Q: How does an antibody grip a helical surface where acidic side chains surround a few hydrophobic ones, next to a loop with exposed backbone? The target is the flagellar protein FliT from Eubacteriales.

Target: MIELANKYKDISLDIINKLKNKDIEEINELLDIRQNILDDVTNSKQFKDILLKENILNIDETIKSLVKEQIESKKEEIKEHNRSKKASMSYINIGKENLNIFNKKV

Starting Fv: VH: QVQLQQPGTELVNPGASLKMSCKTSGYPFRAYFIHWVKQTPGQGLEWIGAILIRIGSISYSQKFKGKATLTTDTSSSTAYMQLSSLTSEDSAVYYCARIAQYDDSYWGQGTSVTVSS VL: QIVLTQSPSSLAVSVGEKVTLSCKSSQSLFDEDNGKDRLAWYQQKSGRSPKLLLHWASTRQSGVPDRFTGSGSGTDFTLTISSVKAEDLAVYYCQQHNLEPLTFGGGTKLEIK

Predicted starting complex, target first:
């Protein structure tokens, strides 16, 4: 239980580092791993309580902020590039993934 | 299209070790737990443990600690289970599976292990 | 660990009969965070791997016929087959995912007369 929570936190910190370095290639897989841990874990209340003690809510807020920055930065790049308005706005589809560890993904 | 492929039959001598594979395909299985289950006529279905292939996170049933060792090879998308110091009590069918609470589960066809007496 | 006790251990019925299989848990399987019970039902035919029929106690998997229904909560769970067909010859297992180690019931062997 604690070992899995530590790995969950480590994955979350790796996402932050990759976002800060604009290394976006693996972020969707890392988010999938986080969700699959939450889906497969037993004693979900105890696991959630361990994550709260590890400050996971603050880490999740940092991830959300960095993702928002990446989306806004990409929107500006697309506007500068696409004078005919043909460019797709879909770069990172993170809005479909639930980053809140206390709610099931819908 | 999702497949967990296991060798069908293994014949082994008492005291030996056996490492069996579970090769996964058709799904981003690196991001999922692979569970291992033993089935015998007298004991039914017994959970051995689980491993998350991408990060190597491992859980064992207390009964199987020291008997089973779970590993992965992320590059080949394969999970492994090694059974040590085999006895006739280890003769069973061993499954690898993705056991999901929210989605479909996927099971390998099982490896039938026979330890010669 | 959570012990799952299935009853009956075996039964034989005719095609078209209704059967009710019981699974009792030594502890509650209710997951407060998800609002559902962490119980699955599996069907295993001879020489084959287990097949998931139901999860969350009552949620039918895609492709599972409507004649299979799950009910119960907390510690007492039931699998009902409303009109048995010859193809339903199998062993049925309940399985919990609420606490490690994951555990299975001893199974109910369903035979067709």
């Amino acid at each position: 239980m604690i070992e899995l929570a530590n790995k969950y936190k480590d994955i979350s910190l790796d996402i932050i580092n990759k976002l800060k370095n604009k290394d976006i290639e693996e972020i969707n897989e890392l988010l999938d791993i986080r969700q699959n841990i939450l889906d497969d874990v037993t004693n979900s209340k105890q696991f959630k309580d361990i994550l709260l003690k590890e400050n996971i809510l603050n880490i999740d807020e940092t991830i959300k902020s960095l993702v928002k920055e990446q989306i806004e930065s990409k929107k500006e790049e697309i506007k500068e590039h696409n004078r005919s308005k043909k460019a797709s706005m879909s770069y990172i589809n993170i809005g479909k993934e639930n980053l809140n560890i206390f709610n099931k993904k819908v | 299209q999702v497949q967990l492929q296991q060798p069908g039959t293994e014949l082994v001598n008492p005291g030996a070790s056996l490492k069996m594979s579970c090769k996964t395909s058709g799904y981003p299985f690196r991001a999922y737990f692979i569970h291992w289950v033993k089935q015998t006529p007298g004991q039914g279905l017994e959970w051995i443990g689980a491993i998350l292939i991408r990060i190597g996170s491992i859980s064992y049933s207390q009964k199987f600690k020291g008997k089973a060792t779970l590993t992965t090879d992320t590059s080949s998308s394969t999970a492994y289970m090694q059974l040590s110091s085999l006895t006739s009590e280890d003769s069973a069918v061993y499954y690898c599976a993705r056991i999901a609470q929210y989605d479909d589960s996927y099971w390998g066809q099982g490896t039938s292990v026979t330890v010669s007496s | 660990q959570i012990v799952l006790t299935q009853s009956p251990s075996s039964l034989a019925v005719s095609v078209g009969e209704k059967v009710t299989l019981s699974c009792k848990s030594s502890q509650s399987l209710f997951d407060e965070d998800n609002g559902k019970d962490r119980l699955a039902w599996y069907q295993q035919k001879s020489g084959r791997s287990p097949k998931l029929l139901l999860h969350w106690a009552s949620t039918r998997q895609s492709g599972v016929p409507d004649r299979f229904t799950g009910s119960g909560s907390g510690t007492d769970f039931t699998l009902t087959i409303s009109s048995v067909k010859a193809e339903d010859l199998a062993v049925y297992y309940c399985q919990q995912h609420n606490l490690e180690p994951l555990t299975f019931g001893g199974g109910t062997k369903l035979e067709i007369k």

A: It needs to cover the nonpolar patches while giving polar groups partners in place of water. Every structure here is predicted, and every outcome reflects a computed rating of the interface, not a measurement. H: and L: mark the antibody's heavy and light chains, each numbered sequentially; unprefixed residues are FliT's. Each step modifies the best design so far, the baseline.

Q: What does H:I55L/L:N98Y do?

A: H:Ile55 lies against Lys7, Ile11 and Ile37, and L:Asn98 pairs backbone to backbone with Asn43. The variant scores far below the baseline, with no reliable pose. Altered branching or the bulky tyrosine may spoil the fit.

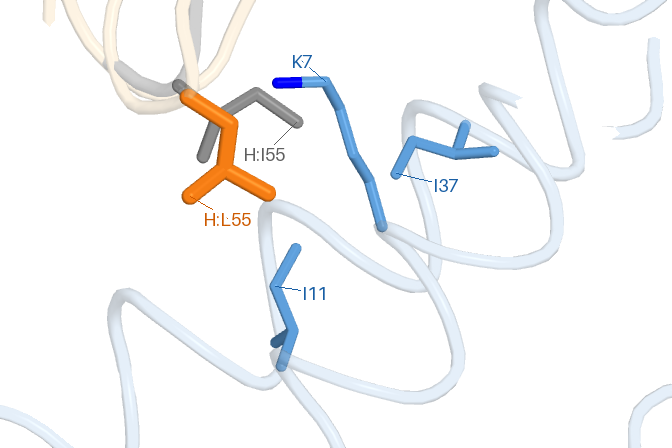
H:I55L overlaid on the earlier pose near Lys7, Ile11 and Ile37, with the old side chain gray, the new orange and target residues blue. Here and below, any dashes link polar atoms that lie close in one sampled model; the text counts only contacts that most of the models share.

Q: And H:Q101R/H:Y102N, in CDR-H3?

A: H:Gln101 hydrogen-bonds to the backbone of Asp39, and H:Tyr102 rests against that residue. This pair scores above the baseline and is carried forward. Arginine reaches the backbones of both Leu38 and Asp39, and asparagine hydrogen-bonds to Asp39, although L:Asp33 loses its bonds to Ser44 and Lys45. Hydrogen-bond donors and positive charge plausibly suit this acidic helix end.

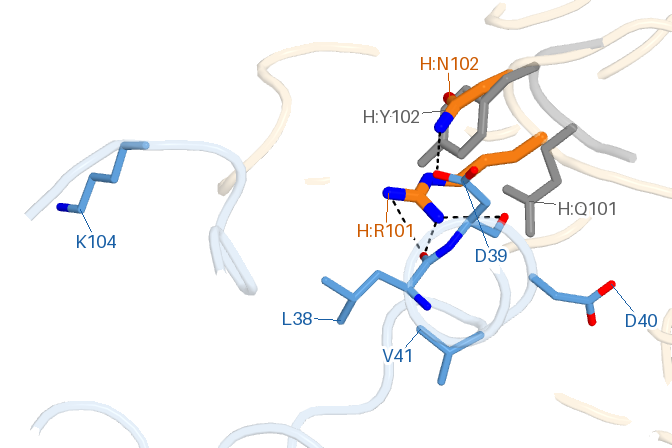
H:Q101R/H:Y102N with Leu38, Asp39 and Asp40.

Q: What about L:R38S/L:H97D?

A: L:Arg38 and L:His97 hydrogen-bond to the backbones of Val41 and Asp40, respectively. Predicted binding is much weaker, and no dependable pose emerges. Serine is probably too short to reach, and aspartate may repel Asp40.

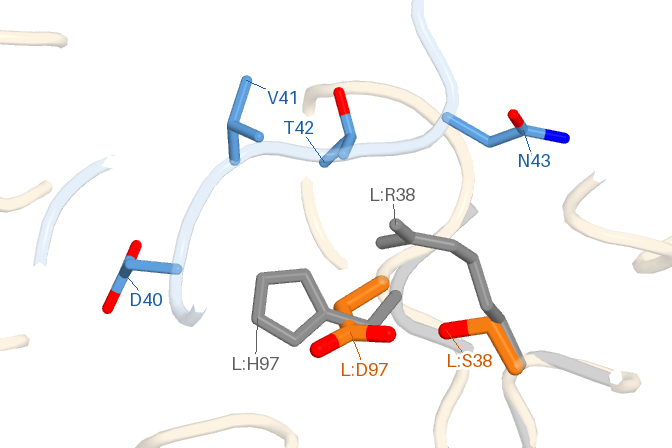
L:R38S/L:H97D overlaid on the earlier pose beside Asp40, Val41, Thr42 and Asn43.

Q: How does L:N34Q/L:N98K fare?

A: L:Asn34 grazes Asn103, while L:Asn98 nestles against Asn43 and hydrogen-bonds to it. The result scores far below the baseline. Its placement is uncertain, but a long, charged lysine may fit that loop poorly.

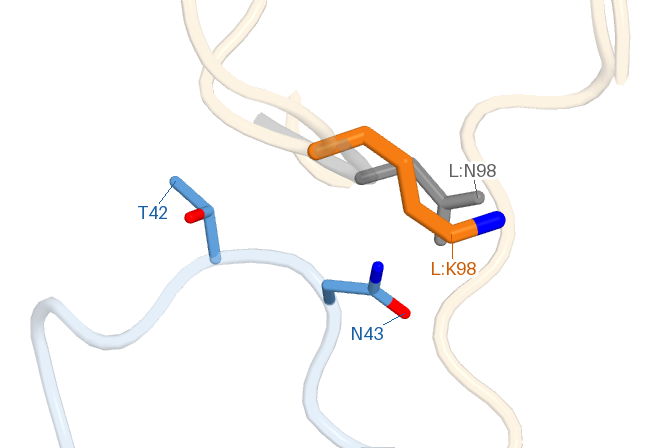
L:N98K with Thr42 and Asn43.

Q: What happens with H:I55E/H:S57H?

A: H:Ile55 covers Lys7, Ile11 and Ile37; H:Ser57 just brushes Leu4 and Lys7. The pair is predicted to bind much more weakly. Histidine gains a hydrogen bond to Glu3, but glutamate gives up Ile37, and the salt bridge from H:Arg54 to Glu29 disappears. Placing a charge on a hydrophobic patch is a likely cost.

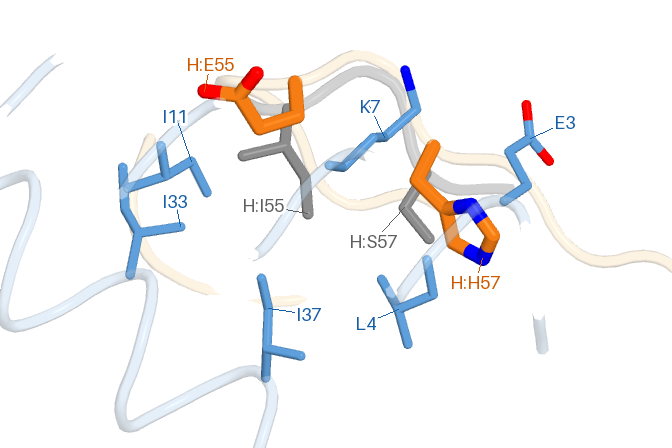
H:I55E/H:S57H with Glu3, Leu4, Lys7, Ile11 and Ile37.

Q: And H:A31N/L:D33V?

A: H:Ala31 touches Ile33 and bonds through its backbone to Asn36; L:Asp33 now forms a salt bridge with Lys48. This design scores above the baseline and replaces it. Asparagine keeps alanine's contacts and adds a hydrogen bond to Glu29, while valine lies against Ser44, Lys45 and Lys48. Together these gains seem to outweigh the lost salt bridge.

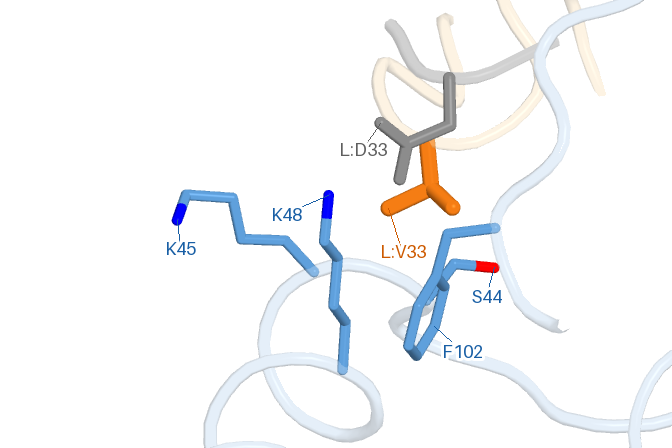
L:D33V with Ser44, Lys45 and Lys48.

Q: What comes of H:N31D/L:H97N/L:L99I?

A: H:Asn31 bonds to Glu29, L:His97 bonds to the Asp40 backbone, and L:Leu99 leans on Asn43. The trio scores far below the baseline and cannot be placed with confidence. Aspartate facing Glu29 is one plausible cause.

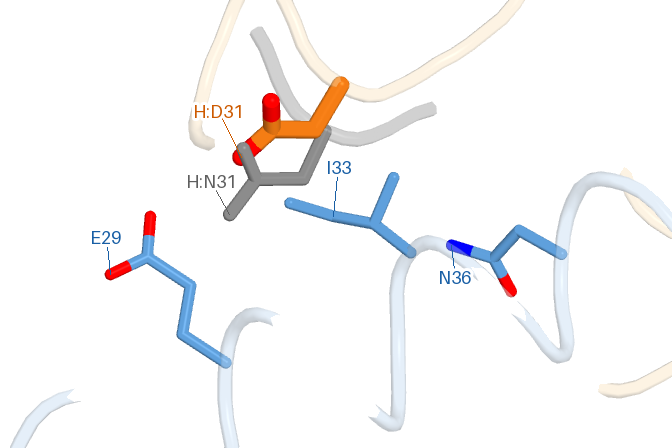
H:N31D with Glu29, Ile33 and Asn36.

Q: What about H:I55W/L:V33L/L:L99R?

A: H:Ile55 occupies the patch at Ile11 and Ile37, L:Val33 meets Ser44, Lys45 and Lys48, and L:Leu99 contacts Asn43. Much weaker binding is predicted, without a trustworthy pose. Every replacement is larger, so crowding is possible.

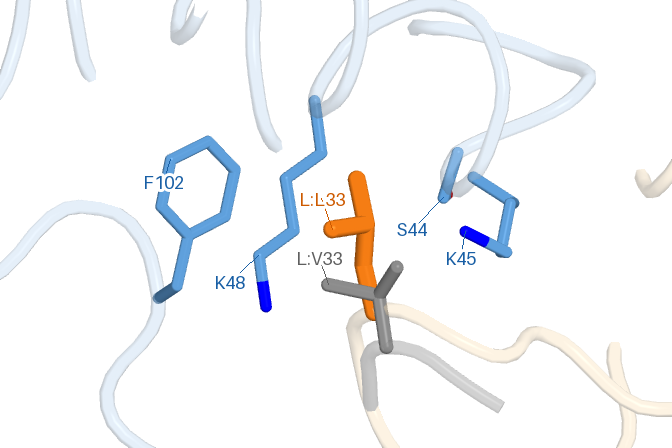
L:V33L overlaid on the earlier pose near Ser44, Lys45 and Lys48.

Q: How does H:R54Y/L:N98L compare?

A: H:Arg54 forms a salt bridge with Glu26 and touches Ile33; L:Asn98 holds the Asn43 backbone. This step scores below the baseline. Leucine preserves the backbone bond, while tyrosine covers Leu30 and Ile33 but forfeits the salt bridge, which the added packing may not repay.

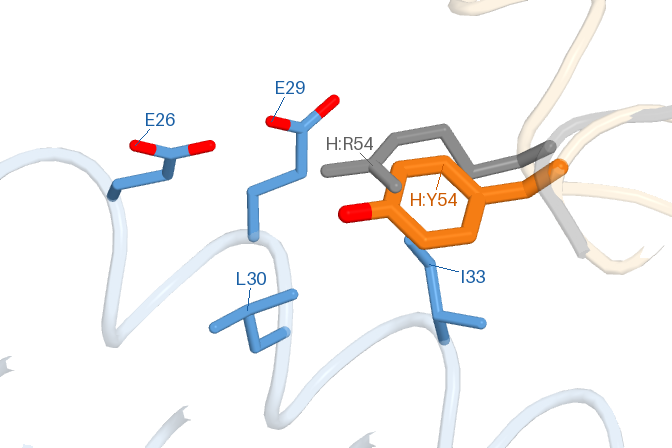
H:R54Y with Glu26, Glu29, Leu30 and Ile33.

Q: And H:R101Q/L:V33D, restoring two starting residues?

A: H:Arg101 bonds to the backbones of Leu38 and Asp39, and L:Val33 sits against Ser44, Lys45 and Lys48. The reversion scores far below the baseline, with no convincing pose. Losing those contacts may contribute, but does not fully explain the drop, since the starting design accommodates both residues.

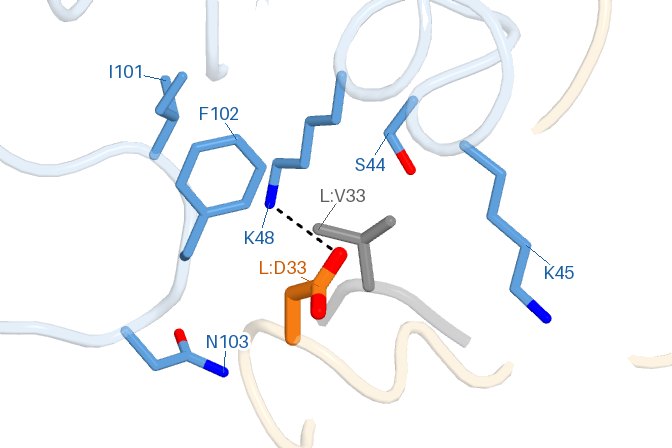
L:V33D with Ser44, Lys45 and Lys48.

Q: What does H:F33Q/L:L99G do?

A: H:Phe33 presses against Asp40, and L:Leu99 against Asn43. The variant is predicted to bind far more weakly, and its pose is unresolved. Both changes remove nonpolar surface, and glycine may also loosen CDR-L3.

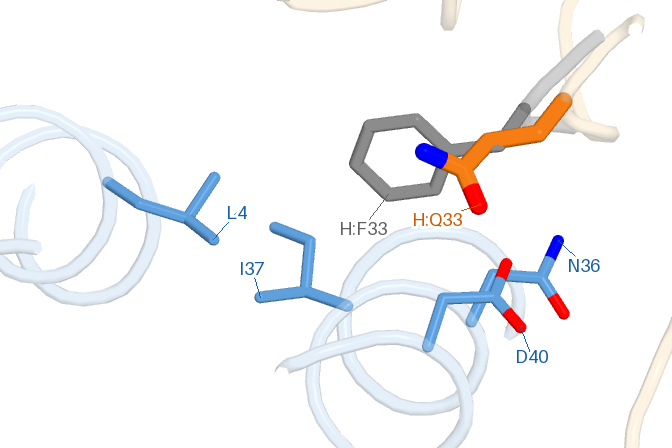
H:F33Q with Leu4, Asn36, Ile37 and Asp40.

Q: What about H:N31E/H:Y32N/L:L102Q?

A: H:Asn31 bonds to Glu29, H:Tyr32 rests on Asn36, and L:Leu102 scarcely reaches Thr42. This combination scores far below the baseline. Glutamate puts its charge beside Glu29, asparagine only skims Asn36, and glutamine makes no lasting contact. Repulsion and lost packing could both contribute.

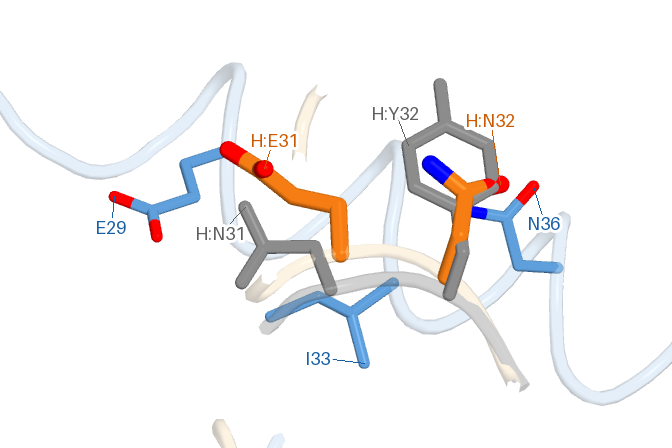
H:N31E/H:Y32N with Glu29, Ile33 and Asn36.

Q: And H:S57F/L:F30Y/L:N34Y?

A: H:Ser57 grazes Leu4, L:Asn34 grazes Ser44, and L:Phe30 has no consistent target contact. Tighter binding is predicted, making this the baseline. H:Phe57 covers Glu3 and Leu4; L:Tyr34 hydrogen-bonds to the Leu38 backbone and lies against Ser44 and Lys104; L:Tyr30 remains unengaged. The larger rings probably fill space at the rim, although L:Val33 loses touch with Lys48.

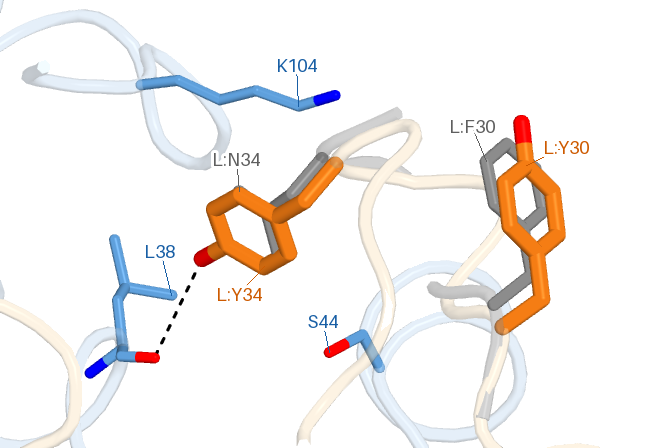
L:F30Y/L:N34Y with Leu38, Ser44 and Lys104.

Q: How does H:G56D/L:E100T fare?

A: H:Gly56 lightly touches Glu3 and Lys7, and L:Glu100 rests on Thr42. The pair scores about level with the baseline and is not kept. Aspartate stays peripheral and threonine still meets Thr42, which may explain the tolerance.

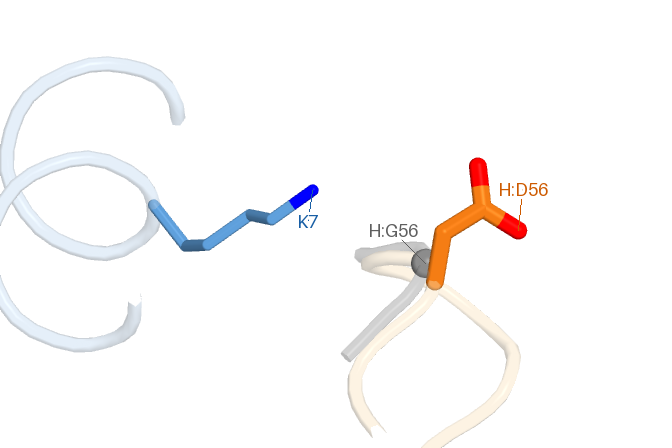
H:G56D with Lys7.

Q: What happens with H:L52V/H:R101D/L:V33E?

A: H:Leu52 contacts Ile37, H:Arg101 bonds to the Leu38 and Asp39 backbones, and L:Val33 meets Ser44 and Lys45. The design scores far below the baseline, leaving no reliable pose. Aspartate cannot donate arginine's hydrogen bonds and may repel Asp39, though the other changes could matter too.

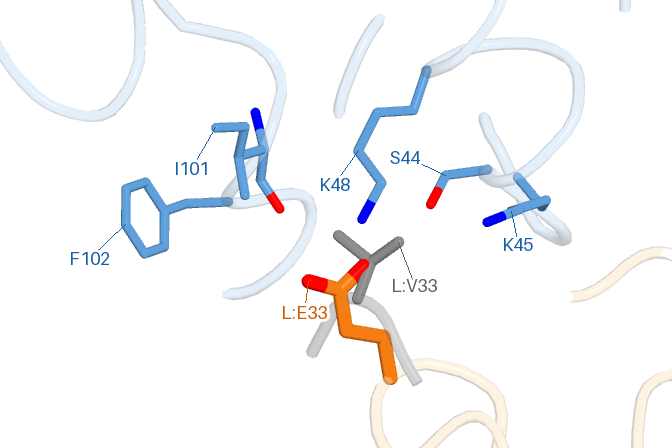
L:V33E with Ser44, Lys45 and Lys48.

Q: And L:L99N/L:E100F?

A: L:Leu99 lies against Asn43, and L:Glu100 against Thr42. Predicted binding is far weaker. Asparagine only brushes the loop, phenylalanine settles on Val41, and L:Arg38 loses a hydrogen bond to Ser44, suggesting a disturbed fit along this stretch.

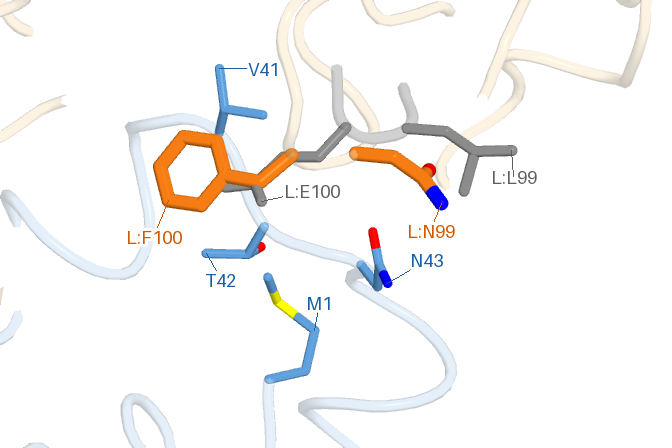
L:L99N/L:E100F with Val41, Thr42 and Asn43.

Q: What about H:F33N/H:R54Y?

A: H:Phe33 now spans Leu4 and Asp40, while H:Arg54 rests on Ile33. The variant scores far below the baseline. Asparagine hydrogen-bonds to Asp40 but leaves Leu4, tyrosine covers Leu30 and Ile33, and H:Tyr32 loses Asn36. A new polar bond may be a poor substitute for the phenyl ring, though the tyrosine could share the blame.

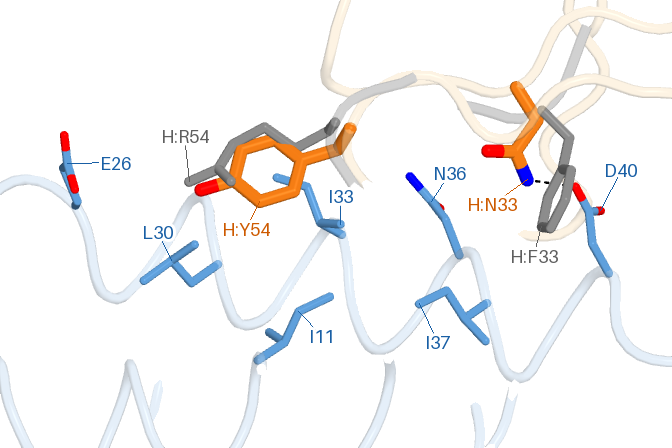
H:F33N/H:R54Y with Leu30, Ile33, Asn36 and Asp40.

Q: Which design is best overall?

A: The one combining H:A31N/H:S57F/H:Q101R/H:Y102N with L:F30Y/L:D33V/L:N34Y. It scores far above the start, with a confidently predicted interface.

Its sequence: VH: QVQLQQPGTELVNPGASLKMSCKTSGYPFRNYFIHWVKQTPGQGLEWIGAILIRIGFISYSQKFKGKATLTTDTSSSTAYMQLSSLTSEDSAVYYCARIARNDDSYWGQGTSVTVSS VL: QIVLTQSPSSLAVSVGEKVTLSCKSSQSLYDEVYGKDRLAWYQQKSGRSPKLLLHWASTRQSGVPDRFTGSGSGTDFTLTISSVKAEDLAVYYCQQHNLEPLTFGGGTKLEIK

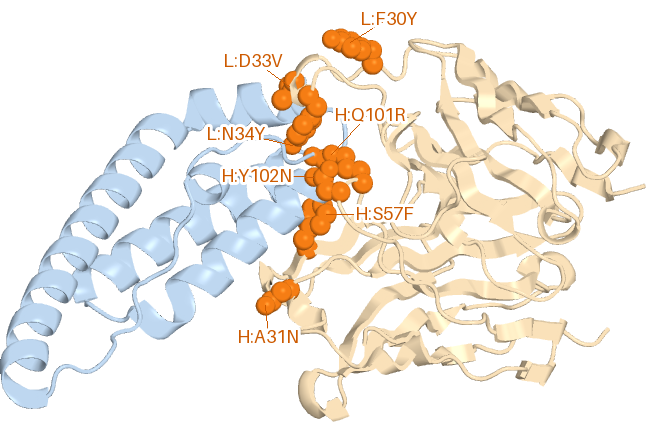
The final complex, with FliT pale blue, the antibody pale orange and side chains that differ from the start as orange spheres.

Q: So what does this target want from a binder?

A: The changes come in groups, so individual roles are inferred. Along the acidic helix, the predictions favor hydrogen-bond donors: H:Asn31 at Glu29, H:Asn102 at Asp39, H:His35 at Asp40, and H:Arg101, L:Tyr34, L:His97 and L:Arg38 along the backbone from Leu38 to Val41.

They also favor fitted hydrophobic side chains: H:Ile55 at Ile11 and Ile37, H:Phe33 and H:Phe57 around Leu4, L:Val33 at Ser44 and Lys45, and L:Leu99 at Asn43, where L:Asn98 pairs with the backbone.

They disfavor designs that put acids opposite Glu29, Asp39 or Asp40, trade H:Phe33 or L:Leu99 for small or polar residues, or replace H:Arg54, H:Ile55 or L:Asn98.